The target is tyrosine 3-monooxygenase/tryptophan 5-monooxygenase activation protein, epsilon polypeptide (14-3-3 epsilon), here in a shortened form. Its site is a helical surface where a few nonpolar side chains lie among many charged ones, mostly acidic.

Target sequence: MDDREDLVYQAKLAEQAERYDEMVESMKKVAGMDVELTVEERNLLSVAYKNVIGARRASWRIISSIEQKEENKGGEDKLKMIREYRQMVETELKLICCDILDVLDKHLIPAANTGWQKQLLMTQLQNWTR

The starting design is an antibody Fv: VH: QVQLQQSGPRLVRPSQTLSLTCAISGDSVSSFSASWSWIRQSPSRGLEWLGRTHPSNPGLNKYAVSVESRITVNPDTSRNQFTLQLNSVTPEDTALYYCARGATEISAAYGFDYWGQGTLVTVSS VL: QSALTQPASVSGSPGQSITISCTGTSSDLSKHRPVHWYQQHPDKAPKVLLYENSRRASGVSSRFSGSKSGNTASLTISGLQAEDQADYHCQSVAGLFRTVFGGGTKLTVL

The two are predicted to dock like this:
Amino acid sequence: MDDREDLVYQAKLAEQAERYDEMVESMKKVAGMDVELTVEERNLLSVAYKNVIGARRASWRIISSIEQKEENKGGEDKLKMIREYRQMVETELKLICCDILDVLDKHLIPAANTGWQKQLLMTQLQNWTR
Amino acid sequence: QVQLQQSGPRLVRPSQTLSLTCAISGDSVSSFSASWSWIRQSPSRGLEWLGRTHPSNPGLNKYAVSVESRITVNPDTSRNQFTLQLNSVTPEDTALYYCARGATEISAAYGFDYWGQGTLVTVSS
Amino acid sequence: QSALTQPASVSGSPGQSITISCTGTSSDLSKHRPVHWYQQHPDKAPKVLLYENSRRASGVSSRFSGSKSGNTASLTISGLQAEDQADYHCQSVAGLFRTVFGGGTKLTVL
């Protein structure tokens, strides 16, 4: 009881401090208890992953725009750097998606007792990995 | 070809700081597509990843939970090397220490494709 | 606790096939995470054999193959040879960006 409540509070502190990696870690521990998440807990987990992914998706969009502009100029040396940076961001996104899928498959779907909750989680997955 | 050459002391007293250096040739420590790690090996714990530096993306810098309060991994771009600093060592830190490069392959490349030669560090009075 | 469990030792005779398992035991490791394999001969640094579950590193014999099913990755060595006697390690990603190794498996060729 106290461990779960403490983990939720730690996630709230991490959110306020903008330490979203820690926020994910706290809420993953809550999900690992294999009891259906409350609305508040689900929202916290969603906020944590949204922020971890969102920063990378925003970076990816910016780098892709820079890449397209540089392709129009024909700058081959800069293009190599830009593409390496984009690939780095793509690697981060892939690893984050692996983490989400792992949590979903191991803890969230098995703990969800209704098809409606399972469908909601799959919709969240689509939003996180786009 | 990429090569990693380690240097540093082989004997460290308890409570002191263990410092090791890994010099890189054939690649840049600042490469976007690689990361640089320290890994140690002991008979009781096997291979143990300690930490990583990625100079171009600090968000990838991570340390193992077991040592995170005592460890620093620092790049040195001017010398094309990176260092391990492990504070407050005890005999439990006695191990064979390796530096290693994370692989350059797209999206799945956190395997270690190049390793240093290893440095056996003994922590003893 | 180790997040990747390997048998401590396996043995086989020349010409046989053997399989070494690597099983994820925590919520941070699963069927979605890639597993990499290393061979380590005595007094030498580990050398990557397989990455991304089954892709061979450059210069690695096709006698080494890998697979992954659910939470378990497998390294298979066919046509076992004396020089295959070594330690074998699996490795994966834990959490967001942390790295974890299995405990290692000593292969003895009888």

Numbering runs sequentially along each chain and follows no antibody scheme. All structures and outcomes here are computed, by predicting each complex and assessing its interface, and none is measured.

In the starting model, heavy-chain Phe32, His54, Asn57 and Leu60 cover the target from Met81 to Glu92. Heavy-chain Tyr110 and light-chain Val93 and Phe97 gather around target Leu95, while light-chain His32 and Arg33 face the target's Asp99, Asp102 and Asp105. Each mutant is built on, and compared with, the best design so far, called the working design.

The first mutant combines light-chain Ser30→Tyr, Val93→Tyr and Phe97→Tyr, and is a poorer predicted binder. Ser30, in CDR-L1, has no consistent partner. In CDR-L3, Val93 rests on target Leu95, and Phe97 lies against target Arg56, Glu92, Leu95 and Ile96. The mutant cannot be placed reliably on the target, so its contacts are unknown. Extra bulk and hydroxyl groups may suit this nonpolar patch badly, but no single mutation can be blamed.

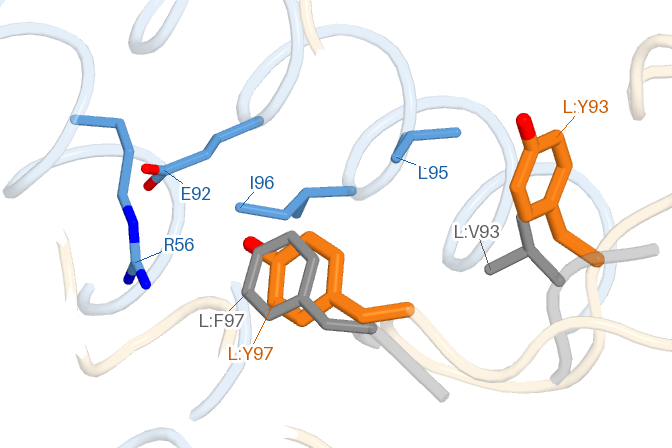
Light-chain Phe97→Tyr and Val93→Tyr beside target Arg56, Glu92, Leu95 and Ile96, with old side chains in gray, new ones in orange and target residues in blue. These views use one predicted model apiece and draw its polar contacts as dashes; the text follows the consensus of the predictions, so the two can differ.

Light-chain Asp28→Tyr, in CDR-L1, is predicted to weaken binding. The aspartate only grazes target Asp102, and the mutant yields no trustworthy bound arrangement. Removing an acid near an acidic surface might seem helpful, and the contacts do not explain why it costs.

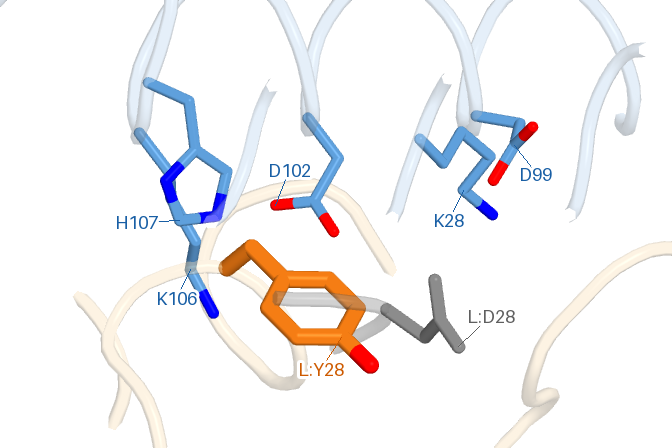
Light-chain Asp28→Tyr, laid onto the earlier design's pose, near target Lys28, Asp99, Asp102, Lys106 and His107.

In the same loop, light-chain Arg33→Ser is predicted to diminish binding. The arginine forms salt bridges with target Asp99 and Asp102, although it also sits near the like charge of target Lys28. Serine is short and neutral, and the mutant's placement is uncertain. The salt bridges probably outweigh the repulsion. The starting sequence remains the working design.

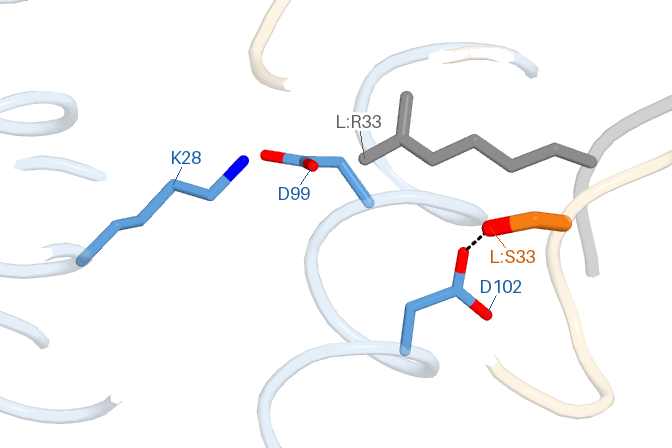
Light-chain Arg33→Ser with target Lys28, Asp99 and Asp102.

Heavy-chain Ile106→Pro, in CDR-H3, is predicted to boost binding. Where isoleucine merely brushes target Gln87 and Thr91, proline settles against Gln87 and Glu90, and its backbone hydrogen-bonds to target Lys94. The neighboring heavy-chain Glu105 gains a backbone hydrogen bond to target Thr91. Proline restricts the backbone, so it may hold the loop in a shape that fits along the helix. The mutation enters the working design.

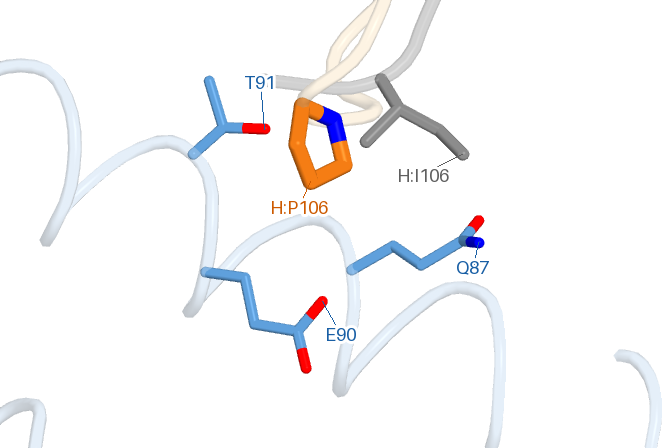
Heavy-chain Ile106→Pro with target Gln87, Glu90 and Thr91.

Heavy-chain Ala109→Asn with light-chain Pro34→Ile and Gly95→Lys gives a far poorer predicted binder. Beforehand, Ala109 in CDR-H3 lightly touches target Thr91 and Lys94, Pro34 in CDR-L1 leans on target Leu95, and Gly95 in CDR-L3 skims target Lys28 and Asp99. No dependable model of the new contacts emerges. All three replacements are larger, and two remove residues with distinctive backbone geometry, so crowding or altered loop shapes are plausible causes.

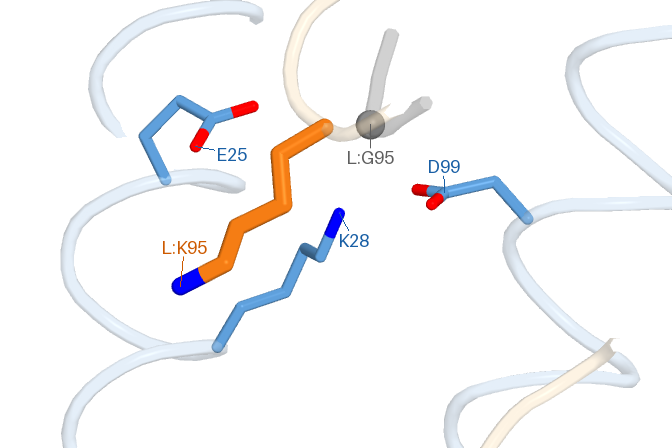
Light-chain Gly95→Lys, laid onto the earlier design's pose, near target Glu25, Lys28 and Asp99.

Together, heavy-chain Gly102→Ala and Thr104→Met and light-chain Arg98→Tyr are predicted to strengthen binding. Only position 104, in CDR-H3, touches the target steadily: threonine makes a backbone hydrogen bond to target Thr91, whereas methionine packs against that residue. Heavy-chain Ala109 now meets target Leu95, which light-chain Pro34 leaves, and light-chain Arg33 reaches target Cys98 and is no longer close to Lys28. Methionine's flexible, nonpolar side chain may improve the fit, but the other two mutations could act through loop shape. All three are carried forward.

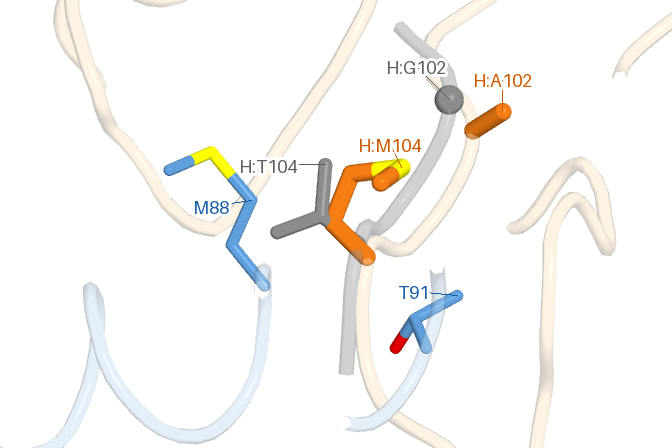
Heavy-chain Thr104→Met and Gly102→Ala with target Met88 and Thr91.

Combining heavy-chain Ser33→Phe and Ser56→Thr with light-chain Phe97→Val is predicted to weaken binding greatly. In the working design, Ser33 in CDR-H1 touches target Glu84, Ser56 in CDR-H2 has no lasting contact, and Phe97 spans target Glu92, Leu95 and Ile96. How the mutant sits on the target is unresolved. Valine may be too short to cover that patch, though either heavy-chain mutation could also contribute.

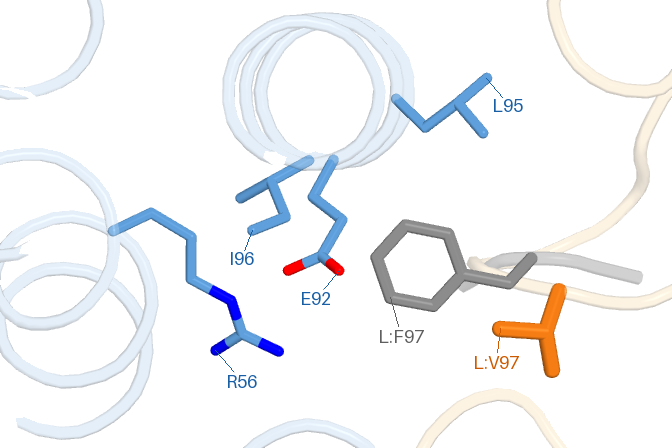
Light-chain Phe97→Val with target Arg56, Glu92, Leu95 and Ile96.

A mutant carrying heavy-chain Ser31→Arg, Met104→Arg and Ala109→Gly is a poorer predicted binder. In CDR-H1, Arg31 turns a faint contact with target Glu84 into a salt bridge. Arg104 leaves target Thr91 to lie along Gln87 and Met88, hydrogen-bonding to the backbone of Glu84 and Gln87. Gly109 gives up target Leu95 and only brushes Thr91. Although heavy-chain Tyr110 picks up Thr91, heavy-chain Glu105 loses its hydrogen bond there, and heavy-chain Pro106 loses its packing on target Gln87 and Glu90. The new polar contacts apparently fail to repay the disturbed seating of CDR-H3.

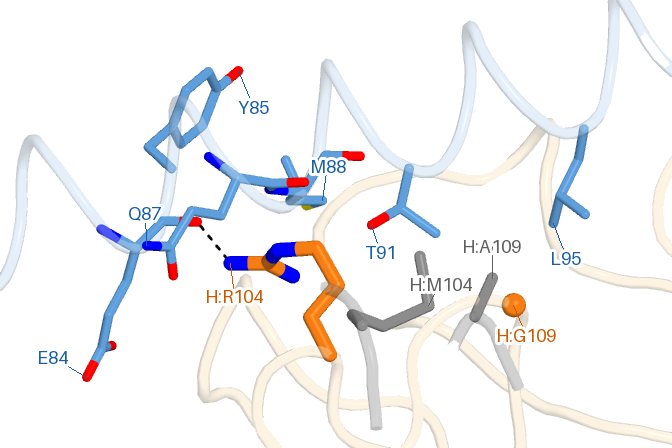
Heavy-chain Met104→Arg and Ala109→Gly with target Glu84, Tyr85, Gln87, Met88, Thr91 and Leu95.

Heavy-chain Pro106→Tyr is predicted to diminish binding. Tyrosine keeps the contact with target Glu90 and the backbone hydrogen bond to Lys94, trades packing on Gln87 for Lys94, and adds a backbone hydrogen bond to Thr91. Elsewhere, heavy-chain Phe32, Met104 and Ala109 come away from target Met88, Thr91 and Leu95 respectively, while heavy-chain Asn57 reaches Met88 and light-chain Pro34 reaches Leu95. With both isoleucine and tyrosine faring worse, proline's value may lie in shaping the loop.

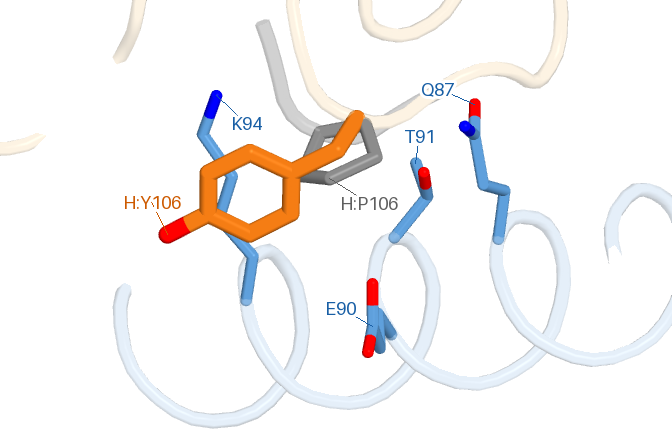
Heavy-chain Pro106→Tyr with target Gln87, Glu90, Thr91 and Lys94.

With heavy-chain Met104→Tyr, the antibody is a poorer predicted binder. Packing shifts from target Thr91 to Met88, while the residue's backbone hydrogen-bonds to Thr91 and heavy-chain Tyr110 moves against that threonine. Heavy-chain Phe32 loses contact with target Glu84 and Met88, which suggests that the new ring competes for surface already covered.

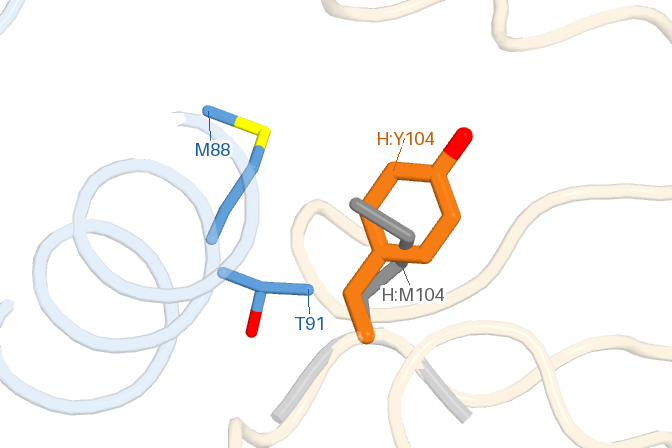
Heavy-chain Met104→Tyr with target Met88 and Thr91.

Light-chain Lys31→Asn, in CDR-L1, leaves predicted binding about the same. Both side chains only graze target Asp105, and light-chain Pro34 regains target Leu95. The positive charge seems to add little here, and the working design keeps its lysine.

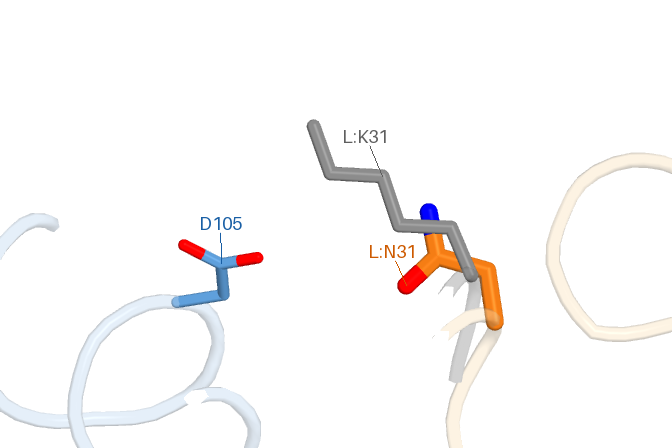
Light-chain Lys31→Asn with target Asp105.

Heavy-chain Ser33→Asn makes no appreciable difference to predicted binding. Asparagine rests on target Glu84 as serine does, while heavy-chain Asn57 replaces heavy-chain Phe32 against target Met88. The exchange appears even, and the mutation is not kept.

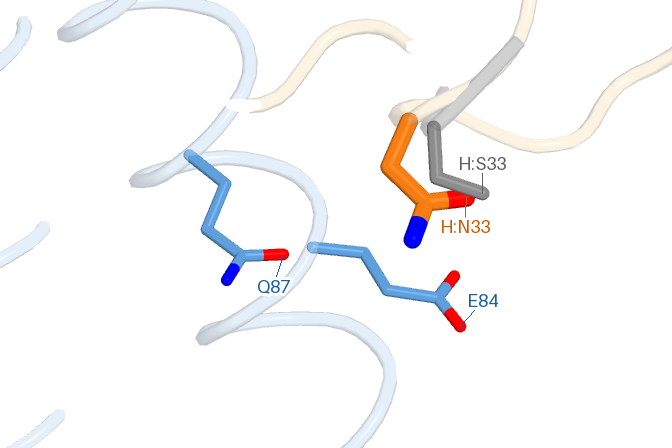
Heavy-chain Ser33→Asn with target Glu84 and Gln87.

At the same position, heavy-chain Ser33→His gives a comparable predicted binder. Histidine keeps the contact with target Glu84 and adds a hydrogen bond to it. Such a bond may gain little if it merely replaces bonds to water. Serine stays.

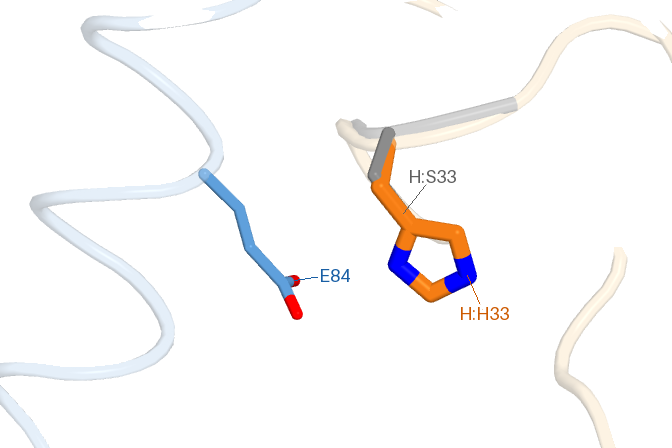
Heavy-chain Ser33→His with target Glu84.

Heavy-chain Tyr110→Phe, in CDR-H3, is predicted to boost binding. Either ring lies on target Leu95, but with the hydroxyl gone, light-chain Pro34 also meets Leu95 and heavy-chain Asn57 meets target Met88. A wholly nonpolar ring probably suits the leucine's surroundings and lets neighboring loops settle closer. The mutation is kept.

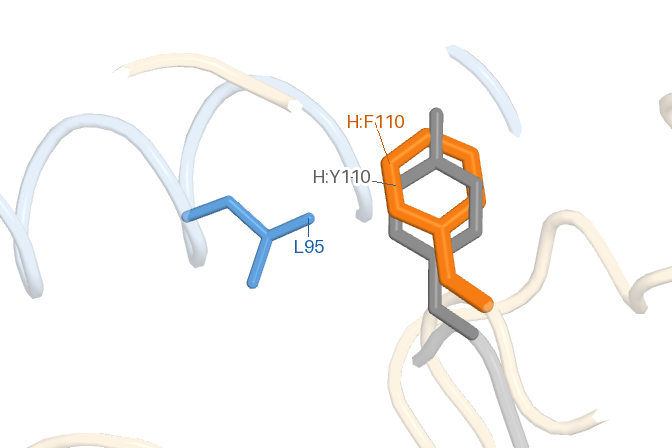
Heavy-chain Tyr110→Phe with target Leu95.

The best design overall carries heavy-chain Gly102→Ala, Thr104→Met, Ile106→Pro and Tyr110→Phe, with light-chain Arg98→Tyr. It is a far better predicted binder than the starting design, although confidence in its modelled interface is only moderate.

Final sequence: VH: QVQLQQSGPRLVRPSQTLSLTCAISGDSVSSFSASWSWIRQSPSRGLEWLGRTHPSNPGLNKYAVSVESRITVNPDTSRNQFTLQLNSVTPEDTALYYCARAAMEPSAAFGFDYWGQGTLVTVSS VL: QSALTQPASVSGSPGQSITISCTGTSSDLSKHRPVHWYQQHPDKAPKVLLYENSRRASGVSSRFSGSKSGNTASLTISGLQAEDQADYHCQSVAGLFYTVFGGGTKLTVL

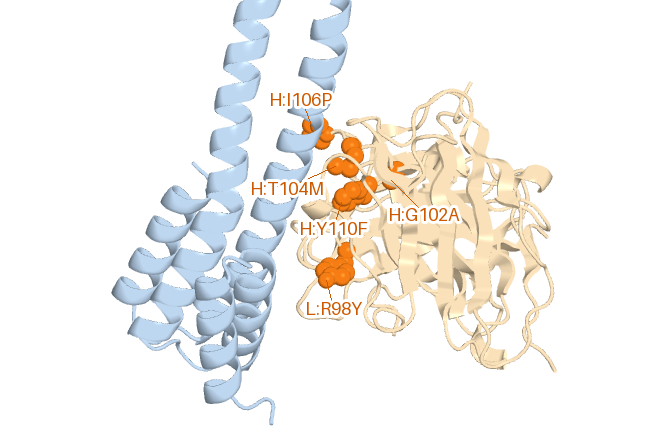
The whole final complex, with the target in pale blue, the binder in pale orange and side chains that differ from the start as orange spheres.

Against this target, the predictions favor nonpolar cover around Leu95 and Ile96, supplied by heavy-chain Ala109 and Phe110 and light-chain Pro34, Val93, Leu96 and Phe97. Of these, only the preference for phenylalanine over tyrosine at heavy-chain 110 is tested alone. Along the target helix from Gln87 to Lys94, they favor proline at heavy-chain 106 and a flexible, nonpolar methionine at 104, leaving room for heavy-chain Phe32 on target Met88. At target Asp99 and Asp102, they favor the long, positive side chain of light-chain Arg33.

Heavy-chain 33 and light-chain 31 accept the polar replacements tried, without predicted gain. The predictions argue against serine at light-chain 33 and tyrosine at light-chain 28 or heavy-chain 104 or 106. Less certainly, because those mutations come in groups, they also discourage resizing heavy-chain Ala109 or light-chain Pro34, Val93 and Phe97. An extra polar bond to target Glu84 brings no evident benefit, so the modelled fit of CDR-H3 and the packing around target Leu95 deserve priority.